# Tuning a nanobody against a CDGSH iron-binding protein

The target was an iron-binding zinc finger CDGSH type domain-containing protein from Chlorophyta.

Target sequence: MAMSLRASLARVAAQPARVGRRSVVSVQATGVINPSVKKDLDKVVDTIKADEIEGKKGVFCRCWRSAKFPYCDGKHAAHNKETGDNVGPLIIEKP

Starting nanobody, numbered sequentially along the chain: QVQLVESGGGLVQAGGSLRLSCAASGADDDFFVMTWFRQAPGKEREFVAAVALFDGSTTYLPSVKGRFTISRDNAKNTVYLQMSSLKPEDTAVYYCGGEGLDYSRGGYAKYYWGQGTQVTVSS

A model of the two together, with the target as the first chain:
């Protein structure tokens, strides 16, 4: 009798697929700006000196999807198309 | 007026290759990213490839990575998509896109699209 009341726990356990789905649903997808860049660090910070920028412009990622973060590689275009977002890079122009 | 004109589409057998070109013309060529998208019959337009023009960095749709190569010829203001190992599922209208700055509006991005070029891959 008391064990069958803990079978209500078994009802929870009997649907481990719901609990197992938590790992899929609990993925950072909706609430996280940075899904993948250097997640082993406490914070991702990049320092670029203006004179390190080659040419007239530096183009930097603001979508957090670039494989060359912090530099733009055009991934924002794919991201925007998939999600309906409107994110683009930060552009720094040198004198 | 900036215009993007695609060319190089056609009919090709599976396993074959095509090279698409996108010529940019007009007064403003201050693009920072150029792209290829495609649209198969009955499907939404999907991203294929992009090149960041300041350093040549590229991004690809996973299903085309290793088969397609995006590149740019700065001297001709032209972007290419070299397609190899083509499959029937690559059949689509391919569109060139460009992201440029509109300095008259404080640097807002302005998007330019070409008319598209048909690619048909037969088995």

All structures and effects on binding described here came from a prediction model, with none measured at the bench.

Round 1. The A50R+D55L+E99M variant, set against the starting nanobody, was predicted to be a far weaker binder. The nanobody's A50 had rested against target G74, its D55 had grazed target C72, and its E99 had hydrogen-bonded to target H76. The variant could not be placed reliably, so its contacts were unknown. Crowding by arginine and the loss of glutamate's hydrogen bond were both plausible causes. The starting design remained the current lead.

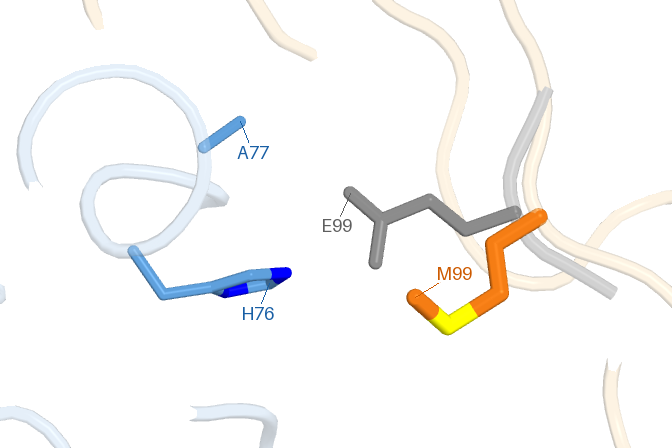
E99M overlaid on the earlier design's pose, with the old side chain gray, the new one orange, and target H76 and A77 blue. These views use one predicted model apiece and draw its polar contacts as dashes; some don't hold up in repeat predictions, and the text doesn't count them.

Round 2. Following T58K+L101F, the modelled complex was far less stable. The nanobody's T58 had only skimmed target D73, while L101 in CDR3 had made a hydrophobic contact with target I91. Again no trustworthy binding arrangement emerged. A rigid phenylalanine may have fitted poorly where leucine sat, but the new lysine could also have been responsible. Neither swap was kept.

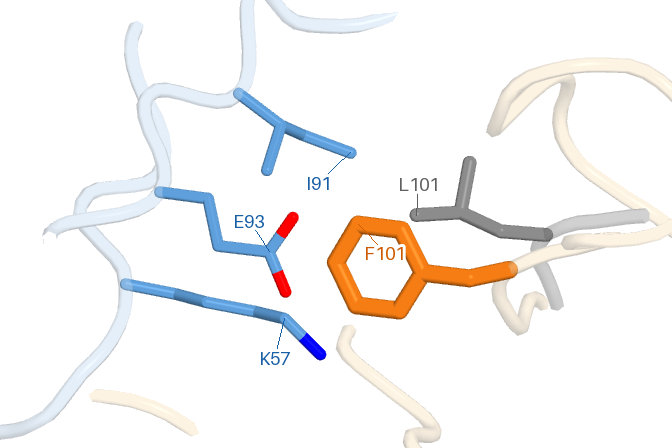
L101F shown with target K57, I91 and E93.

Round 3. A52M+S57G came out weaker than the current lead in the prediction. In CDR2, methionine extended position 52's reach from target D73 to V59 and C72 as well. Glycine, however, gave up serine's hydrogen bond to target K68 and its contact with target D73. Losing that side chain, and perhaps loosening the loop, may have outweighed the added packing, and the pair was dropped.

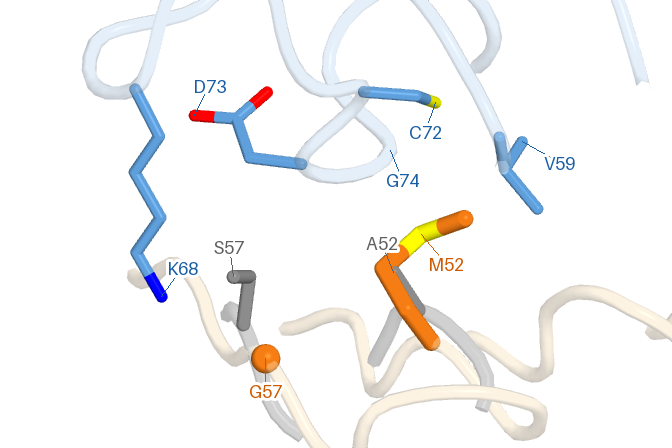
A52M+S57G shown with target V59, K68, C72, D73 and G74.

Round 4. When A52M+Y111P was introduced into the current lead, predicted binding improved. M52 lay against target C72 and D73, where alanine had reached only D73, although the nanobody's V33 and A50 lost their packing with target G74. Position 111 in CDR3 had no lasting target contact before or after. Methionine's longer reach was a plausible benefit, but proline could have helped by shaping its loop. Both swaps were carried forward.

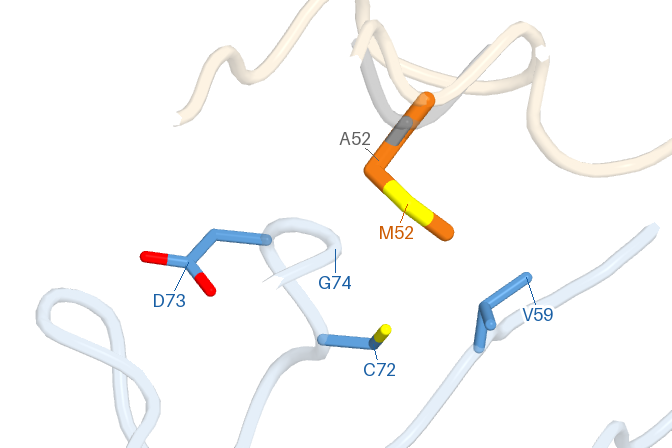
A52M shown with target V59, C72, D73 and G74.

Round 5. Applied to this binder, S57D+Y103Q was predicted to be highly detrimental. D57 replaced serine's hydrogen bond to target K68 with a salt bridge but lost contact with target D73, and Q103 lost tyrosine's hydrogen bond to target E93. The nanobody also shifted, pulling framework F37 off target K81 and F47 off target A77 and A78. The salt bridge apparently could not make up for these losses, and the lead stood.

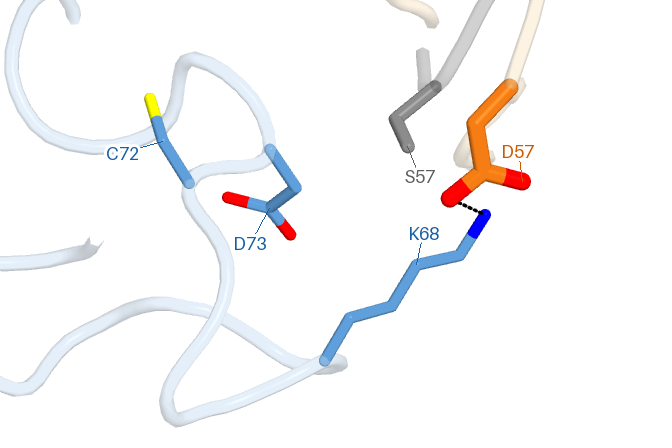
S57D shown with target K68, C72 and D73.

Round 6. V33P+T35S+F54Q sharply weakened computed binding. The nanobody's F54 had leaned on target K57 and V59, whereas glutamine only brushed V59. Positions 33 and 35 stayed at the margin of contact. Elsewhere, the nanobody's F32 came away from target P89 and its T59 lost a hydrogen bond to target D73. Proline may have distorted CDR1, though the three effects could not be separated. All were discarded.

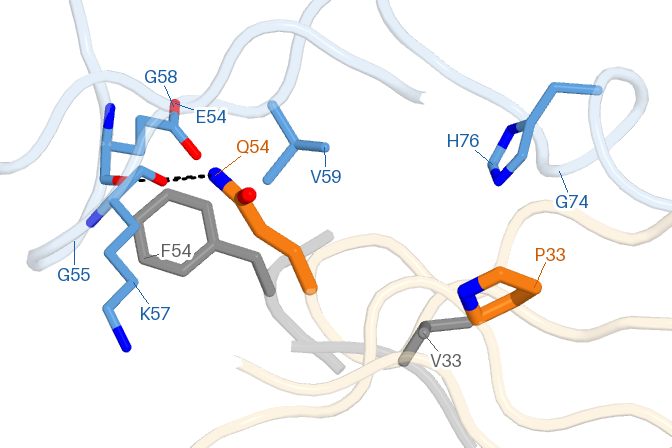
F54Q+V33P shown with target residues including K57, V59, G74 and H76.

Round 7. The F54N+S57A variant, set against the current lead, was a stronger predicted binder. N54 kept the contact with target V59 but let go of target K57. A57 still nestled against target K68 and D73, without serine's hydrogen bond. The contacts did not explain the gain, but they suggested that the bond was dispensable, and that the packing glycine lost in round 3 mattered more. This variant became the current lead.

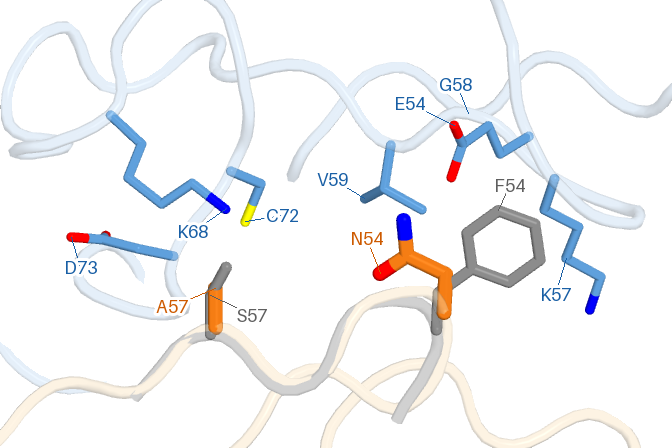
S57A+F54N shown with target residues including K57, V59, K68 and D73.

Round 8. Following L101M+Y103N, the modelled complex was about equally stable. M101 left target I91 and only grazed target E93, while N103 gave up tyrosine's hydrogen bond and packing with that same glutamate. That these losses cost so little hinted that this stretch of CDR3 was not a main anchor. With no clear gain, the lead kept L101 and Y103.

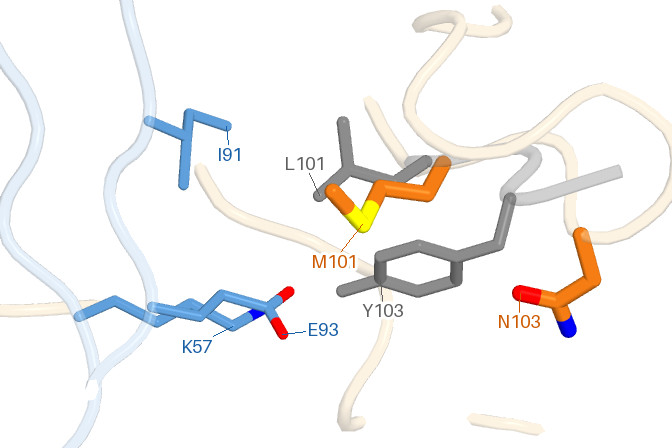
L101M+Y103N shown with target K57, I91 and E93.

Round 9. D30N+F32Y+Y108N, versus the current lead, was computed to bind more strongly. Y32 in CDR1 covered target P89 and I91 just as phenylalanine had. The nanobody's D30, originally salt-bridged to target K57, had by now only a faint contact there, which N30 lost. Position 108 stayed clear of the target. The nanobody's T59 and E99 gained packing with target D73 and H76 respectively, so the benefit may have come from slightly better seating. All three swaps joined the lead.

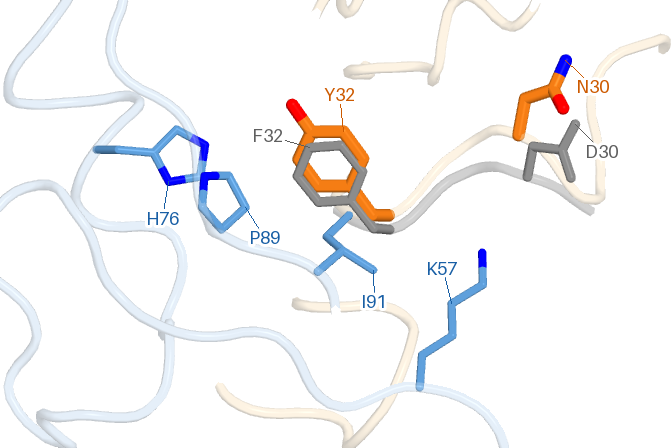
F32Y+D30N shown with target K57, H76, P89 and I91.

Round 10. When V33N+M52R+T59R went into the current lead, predicted binding declined steeply. The nanobody's V33 had been peripheral, but M52 had fitted against target V59, C72 and D73, and T59 had hydrogen-bonded to both the side chain and backbone of target D73. No dependable pose was found for the variant. Two long, charged arginines may have overcrowded this patch despite the nearby acid. The lead was unchanged.

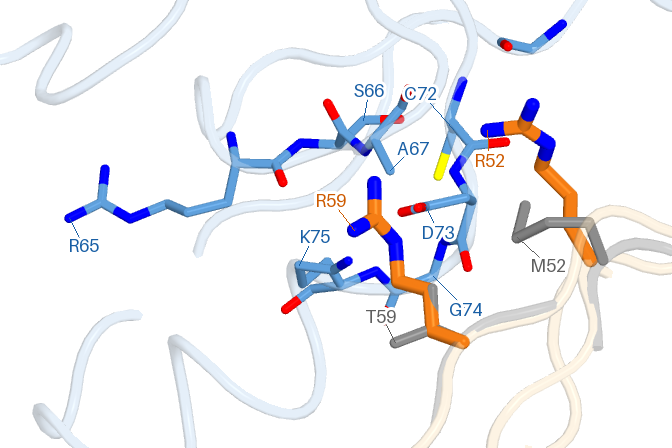
M52R+T59R overlaid on the earlier design's pose, with target residues including V59, C72, D73 and K75.

Round 11. Y32I+E99Q was predicted to be very harmful to binding. Isoleucine touched target V59 instead of covering target P89 and I91, and Q99 lost glutamate's hydrogen bond and packing with target H76. A flat aromatic ring suits a proline surface, and a carboxylate is a good partner for histidine, so either swap could have done the damage. Neither went forward.

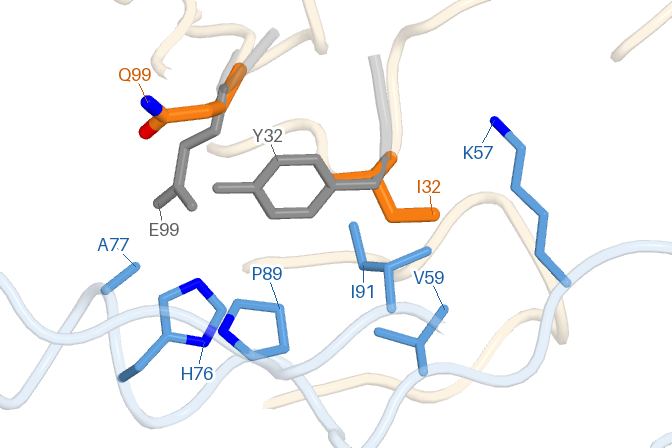
Y32I+E99Q shown with target residues including V59, H76, P89 and I91.

Round 12. T59R+L101R weakened binding in the model. Both arginines formed salt bridges, R59 with target D73 and R101 with target E93, but each also approached a positive charge, target K75 and K57 respectively. R59 gained a hydrogen bond to the backbone of target R65 while losing threonine's hydrogen bonds to target D73. Repulsion and the loss of that close polar fit probably outweighed the new attractions, and the pair was set aside.

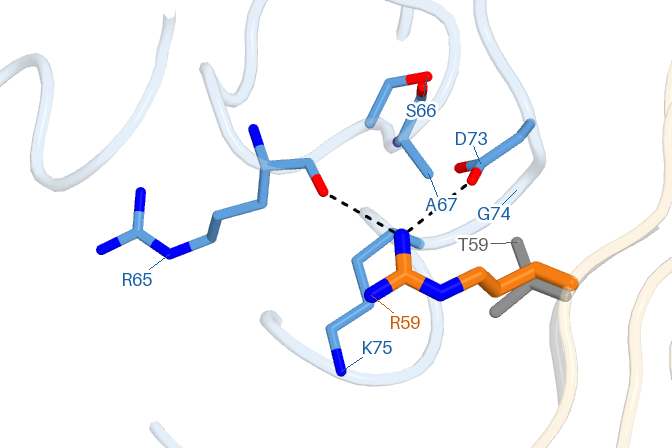
T59R shown with target residues including R65, D73 and K75.

Round 13. The D28T+D55G variant was a weaker predicted binder than the current lead. Neither position held a persistent target contact before or after, and the only contact lost was the packing of the nanobody's T59 against target D73. Glycine might have made CDR2 floppier, but the contacts offered little explanation. The lead stayed as it was.

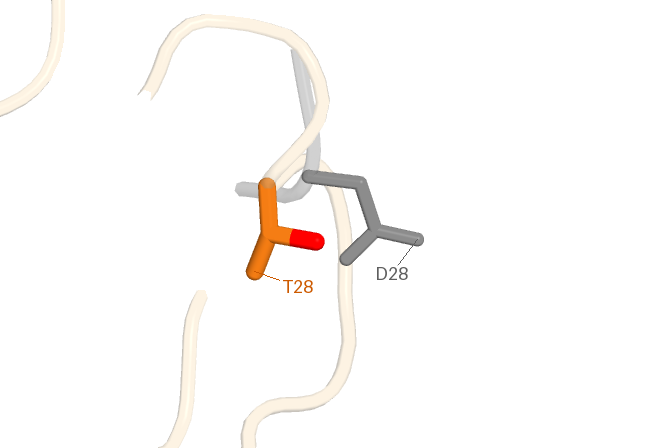
D28T, with no target residue near enough to draw.

Round 14. Following D28T+F31L, the computed complex was about as stable as before. Neither CDR1 position engaged the target consistently with its old or new side chain, which fitted the neutral result. It also pointed to D55G as the likelier cause of the previous round's decline, although D28T was not tested alone. Neither swap was adopted.

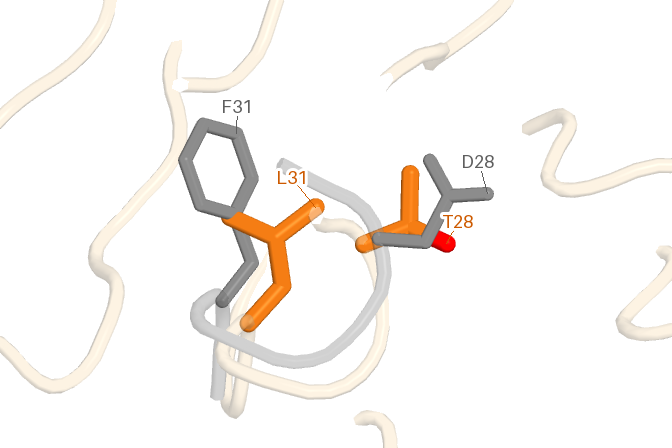
D28T+F31L, with no target residue within drawing range.

Round 15. A50Y+A57Y, compared with the current lead, was far weaker in the prediction. Y50 kept alanine's contact with target G74 and added packing and a backbone hydrogen bond at target D73, while Y57 still met target K68 and D73. Meanwhile, the nanobody's F37 lost target K81, F47 lost target A78, and T59 lost a hydrogen bond to target D73. The bulky rings seemed to wedge the surfaces apart, and both alanines stayed.

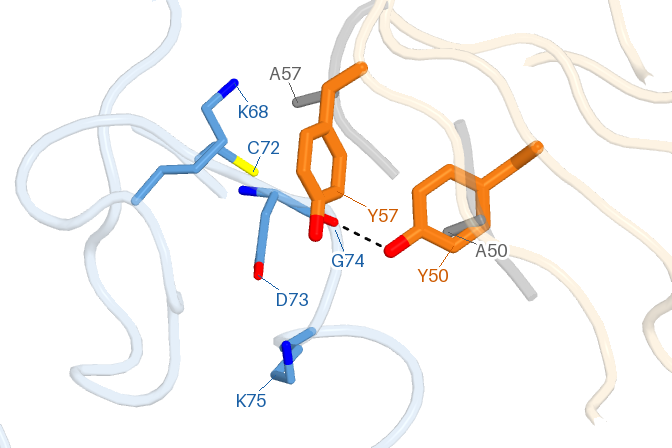
A57Y+A50Y shown with target K68, C72, D73, G74 and K75.

Round 16. When D28T+K110I was introduced, predicted binding held roughly steady. Neither position had a stable contact with the target in either design. The nanobody's E99 lost its packing against target H76 but kept the hydrogen bond, apparently at little cost. The current lead was retained.

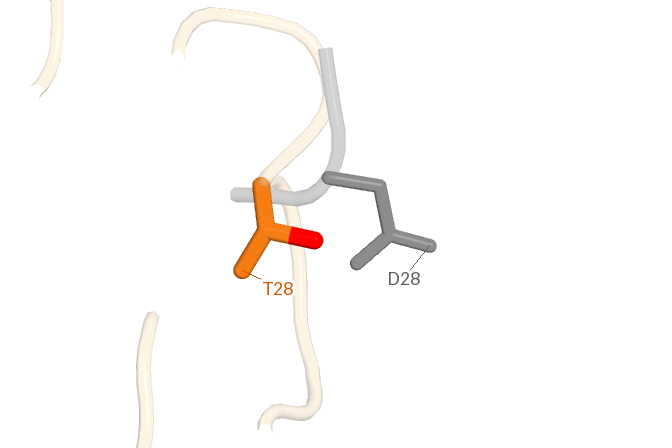
D28T in close-up, with no target residue close enough to appear.

Round 17. Applied to the current lead, Y32S+T35A+Y103N was predicted to be strongly detrimental. S32 only skimmed target I91, where tyrosine had covered both that residue and target P89. The other swaps removed faint contacts, from T35 to target A77 and from Y103 to target K57 and E93. Because Y103N had been tolerated in round 8, the missing ring at position 32 was the main suspect, though T35A could have contributed. The swaps were rejected.

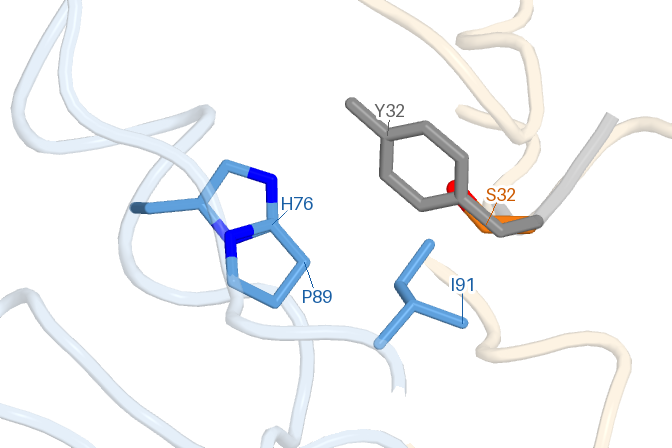
Y32S shown with target H76, P89 and I91.

The best design overall was the lead from round 9, which carried D30N+F32Y+A52M+F54N+S57A+Y108N+Y111P and was predicted to bind far better than the starting nanobody.

Final sequence: QVQLVESGGGLVQAGGSLRLSCAASGADDNFYVMTWFRQAPGKEREFVAAVMLNDGATTYLPSVKGRFTISRDNAKNTVYLQMSSLKPEDTAVYYCGGEGLDYSRGGNAKPYWGQGTQVTVSS

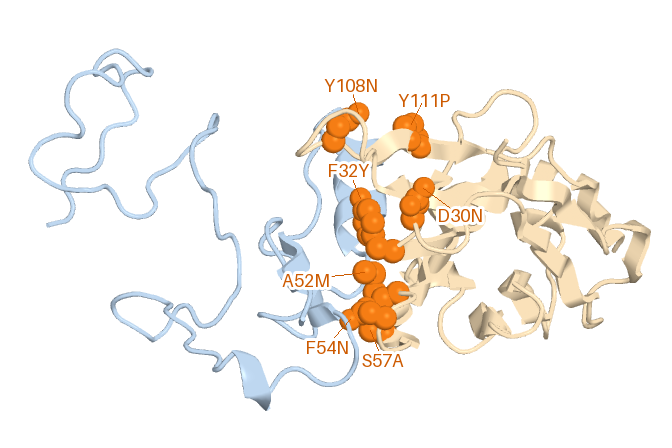
The final complex, with the target pale blue, the nanobody pale orange, and side chains that differ from the start as orange spheres.

Taken together, the predictions favored a snug CDR2 against the target loop from K68 to K75. On the nanobody, that meant small alanines at 50 and 57, a flexible methionine at 52 reaching target V59, C72 and D73, and a threonine at 59 hydrogen-bonding to target D73. Asparagine was enough at 54 to keep contact with target V59.

Around that core, the favored binder had an aromatic ring at 32 over target P89 and I91, and a glutamate at 99 paired with target H76. Framework F37 and F47, never swapped, lay against the target helix at K81, A77 and A78. The nanobody's L101 added contact with target I91, though positions 101 and 103 appeared more forgiving. Since swaps always came in groups, each of these preferences was an inference.

The predictions disfavored variants that put bulk at nanobody position 50, placed glycine, aspartate or tyrosine at 57, or removed the ring at 32 or the acid at 99. Arginines at the interface and new glycines in CDR2 also fared badly. A new salt bridge or hydrogen bond did not improve predicted binding when it came at the expense of the existing fit around target D73 and the neighboring helix.